The site addressed here mixes nonpolar side chains and exposed backbone with several arginines, so a binder must cover greasy surface while accommodating hydrogen-bonding groups and charge. The target is a class I SAM-dependent methyltransferase from Vulcanisaeta, and the binder is a 63-residue minibinder. All structures and changes in binding come from computation, not experiment.

Target sequence: MSLAIMGDGMYEELRHFNEKVARAYRLEELPLCWVYIVTARVLRSIVRPPARILEIGPGTGRLANMLAGYGYYVVGVDISLPMLRQARRFNRPDFINGTSWQMPIVNGRFDAVVATLTLHHWSKREESIRIIYELLRPGSALIIVEADKDRVRFVGSHGCTERCFTELLSPYFSISIRKMFPLIIAIGKKLK

Starting binder, the initial lead: MREVRDRLQLLIDVDDDGNARIPGQSSGRATAEYDEDNDRWIVDLTYRDDDTDEEVTTTIFLR

Predicted complex (target, then binder):
């Protein structure tokens, strides 16, 4: 397995989960890139490039750069200015220093919003969902990928359940849930 | 501001003089600087958050 270290706590928590699986001791490191690949597959099944994509919490920019390479016009929003200064930019994604609940950008311009394994960093989840709703074009989608707390233990404050997503998203979105162990994927469609 | 405006207008509502309109907030002020070392524009958008009555600066990196 590649020793691609993500440099955030999310990798360590996924590693902890895998250490509880007896046959996974020698393979205790799962590449977090596979989660980005899953996210990209889901996005491509909903929105074909070229399209404008907002990524919440891109970290070092791996997913943002991957999506830009597929032909999407990608903007990443991250609270960490130092992270954004160093973000991977080979395929030229754009970045904004900010949070999901404070993004002073124009409404109605995005074809999708994606967030991967970052929901635990949202201090104001309900406000973030409202703002994301306003940023999306009608008929567009929000995609959130998380550890499935109904099916995996020891994720602490991380992850979400189907109920967690339903309660969070239903005020604004028509919701579809896909489960792919150990992940749960929420797709919220902005109908109007 | 004119040099970067075409790229920036997809994200924020800004005129050639750097005056910005922000959804639900007071008017803002944007300045842009080209970062030659990293081949990108750095834009600072400053506005007053009406809810907190604090001045906020948002940094945007554009290629």

## Variant 1

The predicted binding outcome for Q9L/L10V/I22E, relative to the starting binder, is a loss. In the binder's first helix, Gln9 and Leu10 make backbone hydrogen bonds to target Arg109 and Arg52, respectively, while loop residue Ile22 rests against target Pro104. The variant cannot be placed reliably, and the effects of its mutations cannot be separated.

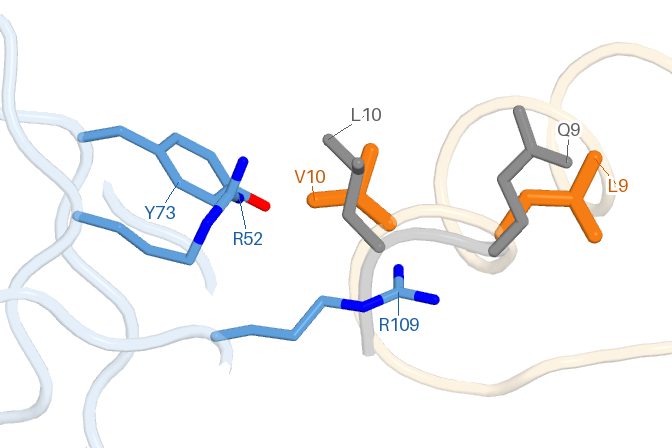
L10V and Q9L near target Arg52, Tyr73 and Arg109, with old side chains gray, new ones orange and target residues blue. These views use one predicted model apiece and draw its polar contacts as dashes; a bond that most other predictions lack is treated as absent in the text.

## Variant 2

With R40H, the modelled association with the target seems to improve. Arg40, on the binder's third strand, lies near target Arg89, whereas the shorter, largely neutral histidine makes no persistent contact. Relief of charge repulsion is a plausible cause. Binder Arg7 also leaves target Arg92 for Asp94, although binder Ile12 and Thr59 lose contact with target Ile105 and Leu81. This variant becomes the current lead.

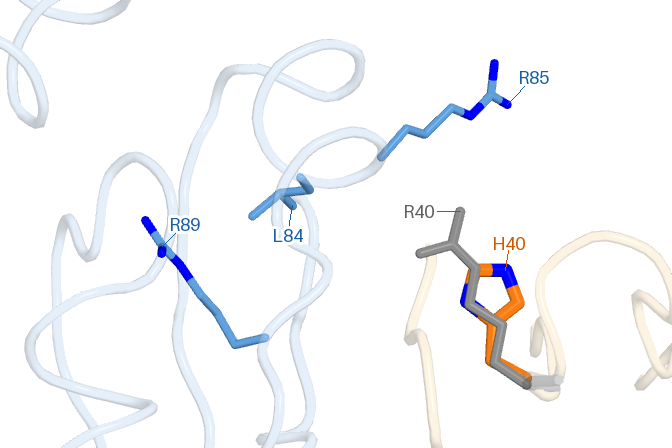
R40H with target Leu84, Arg85 and Arg89.

## Variant 3

The binder is altered by L11A/I60L/L62Y, and its predicted grip is greatly loosened. Helical Leu11 contacts target Val75 and Phe110 and bonds backbone to backbone with Val106. On the binder's fourth strand, Ile60 and Leu62 meet target Ile96 and Asp94. Alanine could leave a cavity, but no dependable pose emerges, and the other mutations may contribute.

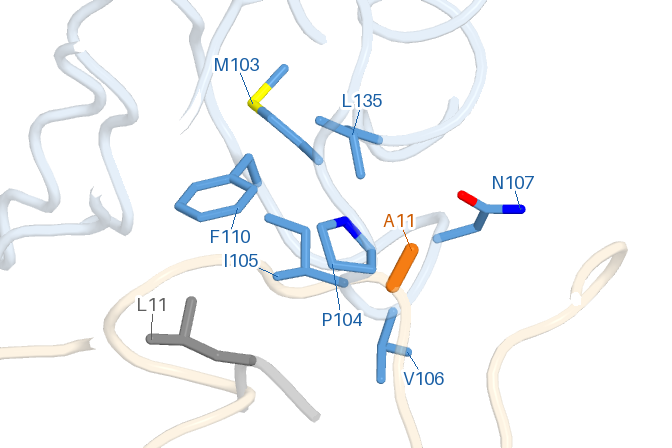
L11A, overlaid on the earlier design's pose, with target residues including Ile105, Val106 and Phe110.

## Variant 4

The D13H/N38S/L62E substitutions sharply reduce predicted affinity, leaving the binding mode unresolved. Binder loop residues Asp13 and Asn38 only graze the target, the former at Val106 and the latter at Arg88 and Arg92. Glutamate replacing Leu62 might be repelled by target Asp94, though this mutation is not tested alone.

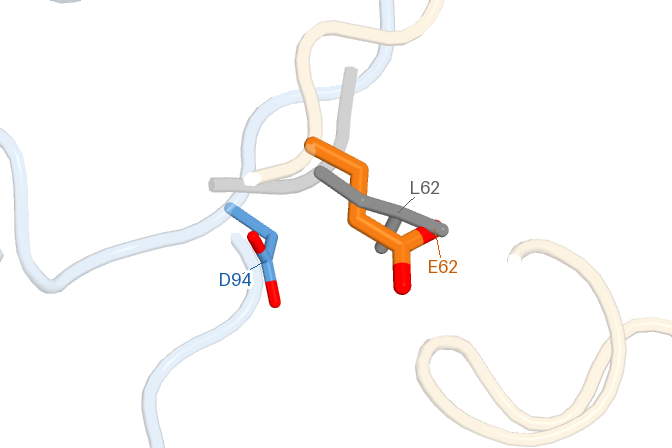
L62E with target Asp94.

## Variant 5

When R7G/L10Q/E54R is introduced, computed affinity falls steeply and no credible complex is obtained. In the current lead, Arg7 forms a salt bridge with target Asp94 and lies against Tyr73, Leu10 touches target Arg52 and Tyr73, and Glu54 has no lasting contact. Glycine removes the bridging side chain and may destabilize the helix, but its share of the loss is unknown.

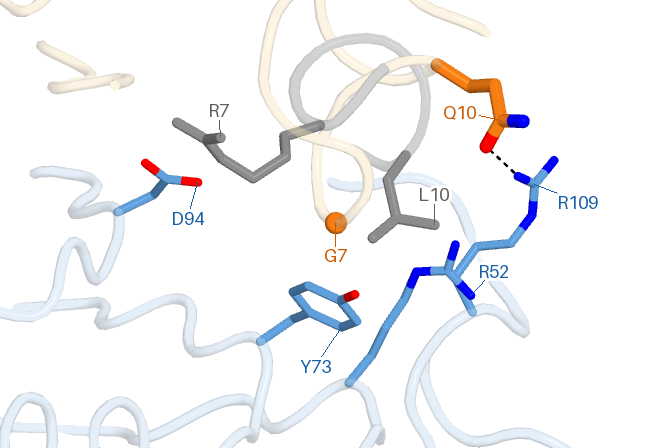
L10Q and R7G with target Arg52, Tyr73, Asp94 and Relevant neighbor Arg109.

## Variant 6

For D13L, the predicted outcome against the current lead is a large loss. Binder Asp13 merely brushes target Val106, yet the leucine variant has no well-defined placement. So marginal a contact does not explain the result.

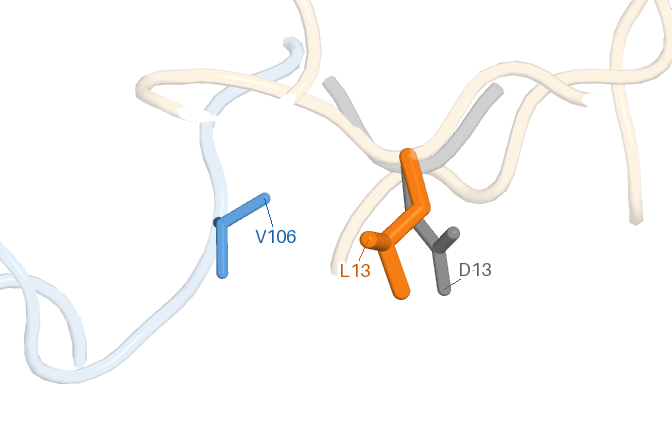
D13L with target Val106.

## Variant 7

With P23T/D49L/F61R, the modelled association seems to deteriorate severely, and the pose becomes uncertain. Binder Pro23 lies against target Ile105 and Asn107, and Asp49 hydrogen-bonds to target Gln102. Binder Phe61 pairs its backbone with target Phe95 and nestles among Leu81, Leu84 and Phe95. Arginine seems ill suited to that nonpolar patch, although any of these mutations could be responsible.

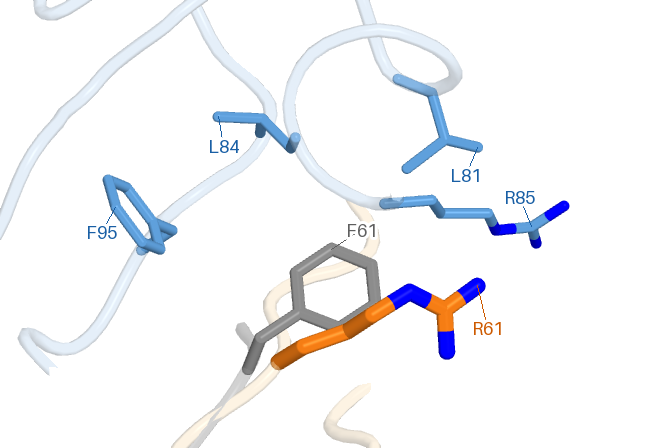
F61R, overlaid on the earlier design's pose, with target Leu81, Leu84, Arg85 and Phe95.

## Variant 8

D13S alters the binder's loop, and the expected grip is much weakened. As with leucine, small polar serine yields no reliable complex, despite how little Asp13 touches target Val106. The aspartate may support the binder's own loop conformation, an inference that the contacts cannot confirm.

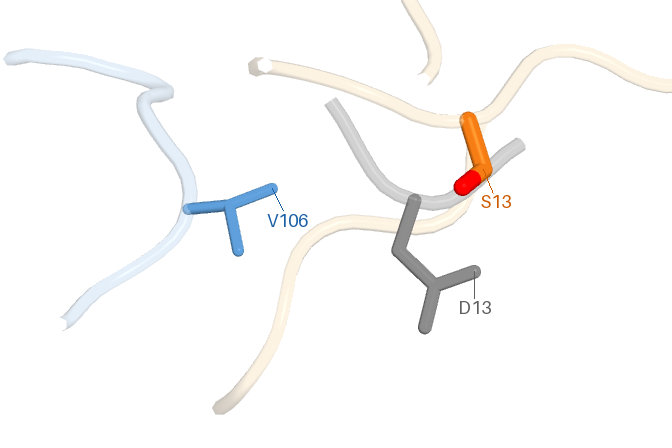
D13S with target Val106.

## Variant 9

The P23R substitution reduces predicted affinity. Proline fits against target Ile105 and Asn107, whereas arginine only skims Val106, and binder Thr58 loses target Pro104. New contacts elsewhere, including a salt bridge from binder Asp51 to target Arg130, do not compensate. The compact, rigid ring probably suits this loop surface better than a long charged chain.

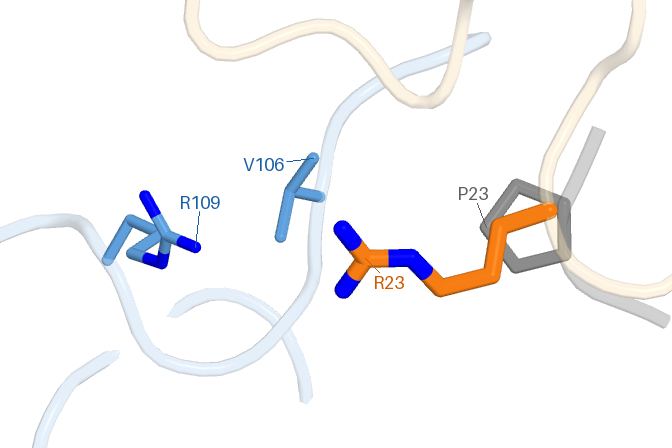
P23R, with the old binder overlaid on the new pose, beside target Val106 and Arg109.

## Variant 10

When the binder carries L10Q/L11I/P23Y, computed affinity drops markedly, with no trustworthy pose. The replaced residues meet target Arg52 and Tyr73 (Leu10), Val75 and Phe110 (Leu11), and Ile105 and Asn107 (Pro23). Isoleucine remains nonpolar but branches closer to the backbone; whether that matters is obscured by the accompanying mutations.

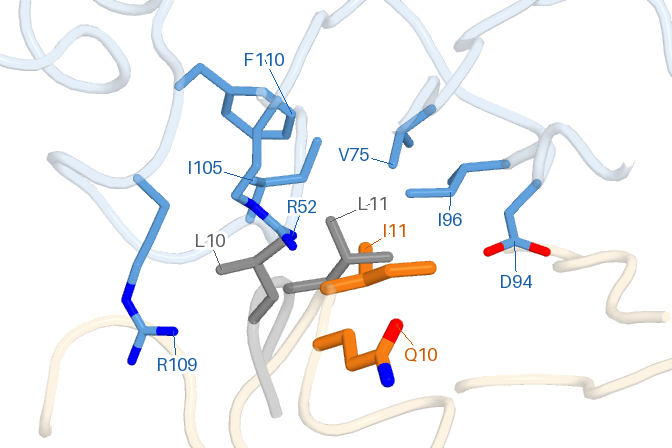
L11I and L10Q with target residues including Arg52, Val75, Arg109 and Phe110.

## Variant 11

The predicted outcome for Q9N, compared with the current lead, is a gain. The shorter amide in the binder's first helix retains the backbone hydrogen bond to target Arg109, while binder Phe61 loses its contact with target Leu84. These contacts offer no evident reason for the improvement. Q9N joins R40H in the current lead.

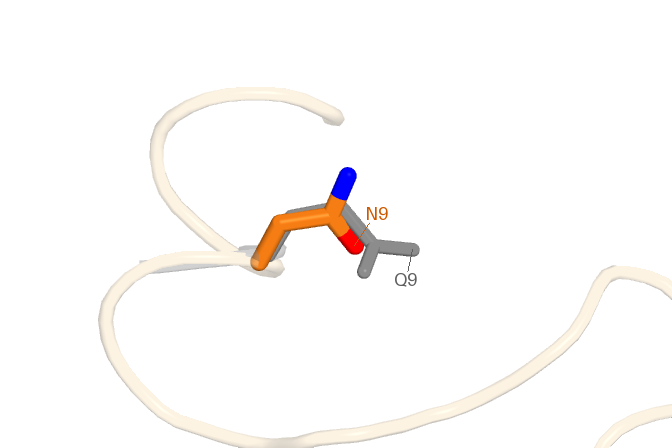
Q9N, with the old binder overlaid on the new pose and no target residue near enough to be drawn.

## Variant 12

With T58N, the computed association seems to deteriorate. Thr58, on the binder's fourth strand, abuts target Pro104. Asparagine keeps that contact and adds hydrogen bonds to target Gln102 and the backbone of Asn97, while binder Phe61 regains target Leu84. The richer contacts do not account for the loss, and the mutation is not retained at this step.

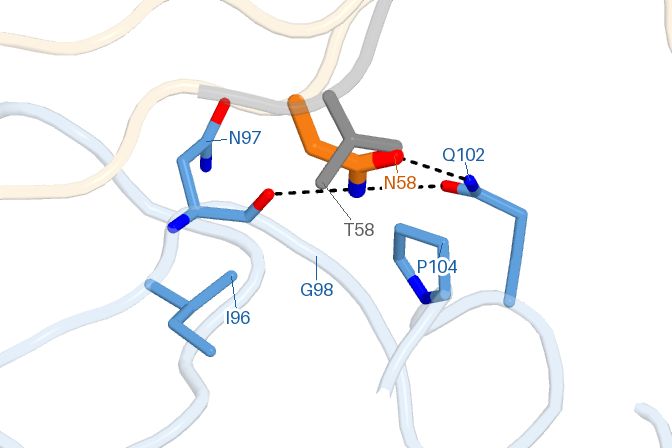
T58N with target residues including Asn97, Gln102 and Pro104.

## Variant 13

The binder is altered by L10Q alone, and its modelled grip is loosened. Glutamine still lies against target Arg52 and adds a hydrogen bond to Arg109. However, binder Asn9 loses its backbone bond to that same arginine, and binder Leu11 parts from target Phe110. The new polar contact may come at the expense of the helix's fit.

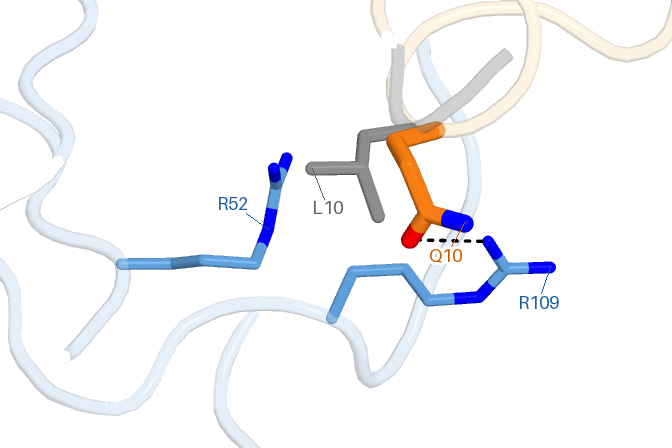
L10Q with target Arg52 and Arg109.

## Variant 14

The N38D/T58N/T59Y substitutions enhance predicted affinity. Binder Asp38 lightly touches target Arg88, where Asn38 had no stable contact, and its charge may suit that basic region. Binder Asn58 again bonds to target Asn97 and Gln102 while touching Pro104. Tyr59 keeps threonine's backbone pairing with target Asn97 and now also packs against that residue. Binder Tyr47 replaces Asp49 as a hydrogen-bond partner of target Gln102, and binder Phe61 recovers target Leu84.

Because T58N alone is unfavorable in the same background, the gain appears to require N38D, T59Y or both. All three mutations enter the current lead.

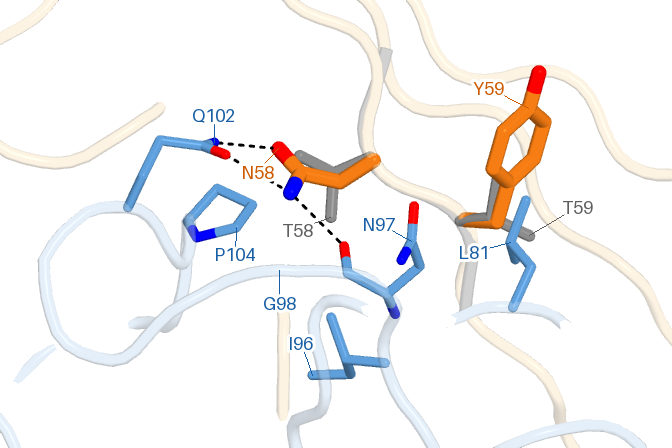
T58N and T59Y with target residues including Leu81, Asn97, Gln102 and Pro104.

## Variant 15

When L10Q/I12G/L45F is introduced, expected affinity falls sharply and the binder's position is undetermined. In the current lead, Leu10 contacts target Arg52, Tyr73 and Arg109, loop residue Ile12 grazes target Pro104 and Val106, and strand residue Leu45 leans on Pro104. L10Q was already unfavorable alone; a more flexible loop or a crowding phenylalanine might add to the loss.

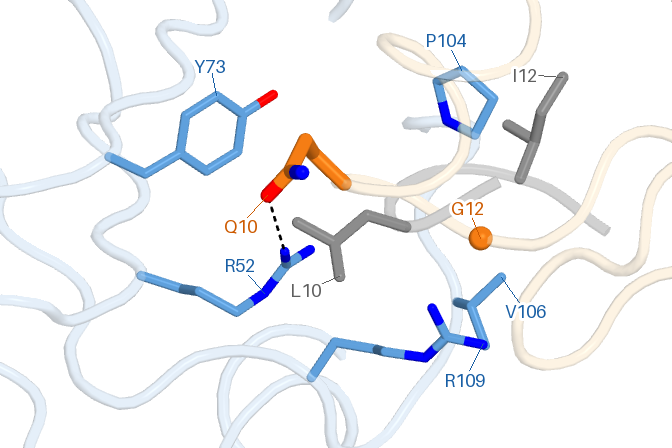
L10Q and I12G with target Arg52, Tyr73, Pro104, Val106 and Arg109.

## Variant 16

The predicted outcome for L11D, against the current lead, is a large loss, with no convincing bound structure. Aspartate would put a charge where binder Leu11 meets target Val75 and Phe110, beside its backbone bond to Val106. Together with the alanine and isoleucine variants, which carry other mutations, this suggests that both leucine's shape and its hydrophobicity may matter.

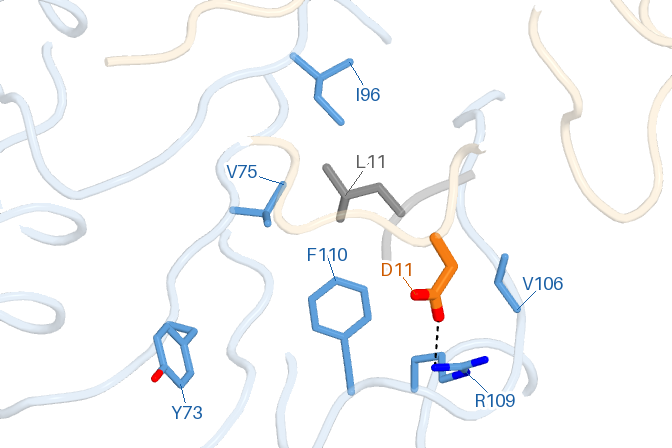
L11D with target residues including Val75, Ile96, Val106 and Phe110.

## Variant 17

With L11D/L45F/N58V, the modelled association seems to deteriorate greatly, and no pose is secure. Beyond replacing Leu11, the variant enlarges binder Leu45 beside target Pro104 and removes the amide through which binder Asn58 bonds to target Asn97 and Gln102. L11D alone causes a large loss, so little can be inferred about the other mutations.

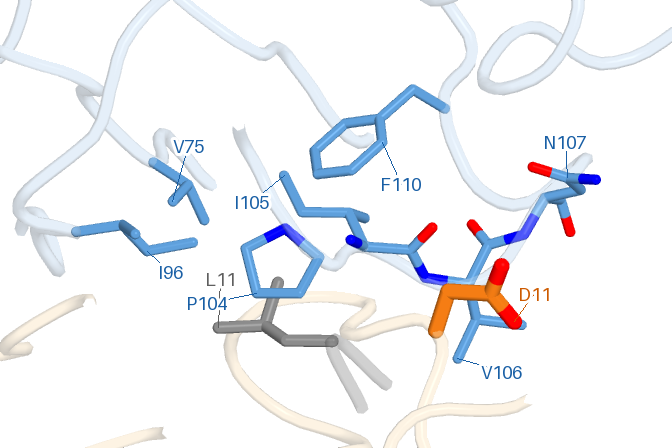
L11D, overlaid on the earlier design's pose, with target residues including Val75, Ile96 and Phe110.

## Final design and preferences of the site

The best design overall is variant 14, carrying Q9N/N38D/R40H/T58N/T59Y. It is predicted to bind far better than the starting binder, and its interface is modelled with confidence.

Final sequence: MREVRDRLNLLIDVDDDGNARIPGQSSGRATAEYDEDDDHWIVDLTYRDDDTDEEVTNYIFLR

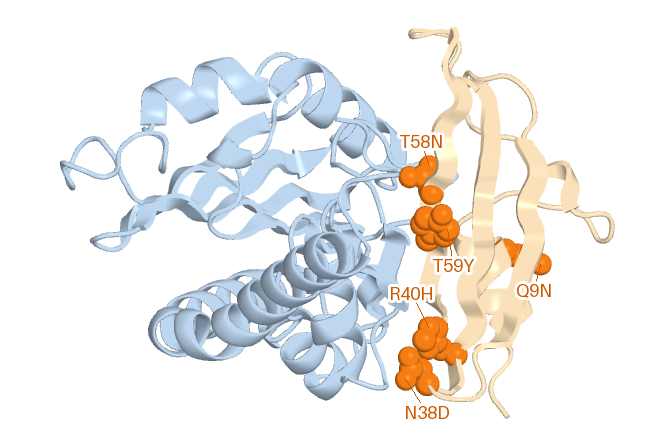
The final complex, with the target pale blue, the binder pale orange and side chains that differ from the start as orange spheres.

The predictions favor a binder strand that pairs its backbone with target Phe95 and Asn97, supported by nonpolar packing. Binder Phe61 covers target Leu81, Leu84 and Phe95, Ile60 meets target Ile96, and Ile22, Leu45 and Tyr47 surround target Pro104. Asn58 and Tyr59 are favored as a set with Asp38. In the binder's helix, the models prefer asparagine at 9 and leucine at 10 and 11, with Leu11 against target Val75 and Phe110, and they retain the salt bridge from Arg7 to target Asp94. In the binder's loops, they favor proline at 23 and, despite its minimal contact, aspartate at 13.

The predictions disfavor charge at binder position 11, glutamine at 10, and arginine at 23 or at 40, where it approaches the target's own arginines. Extra hydrogen bonds alone, as with L10Q or T58N, do not ensure better predicted binding.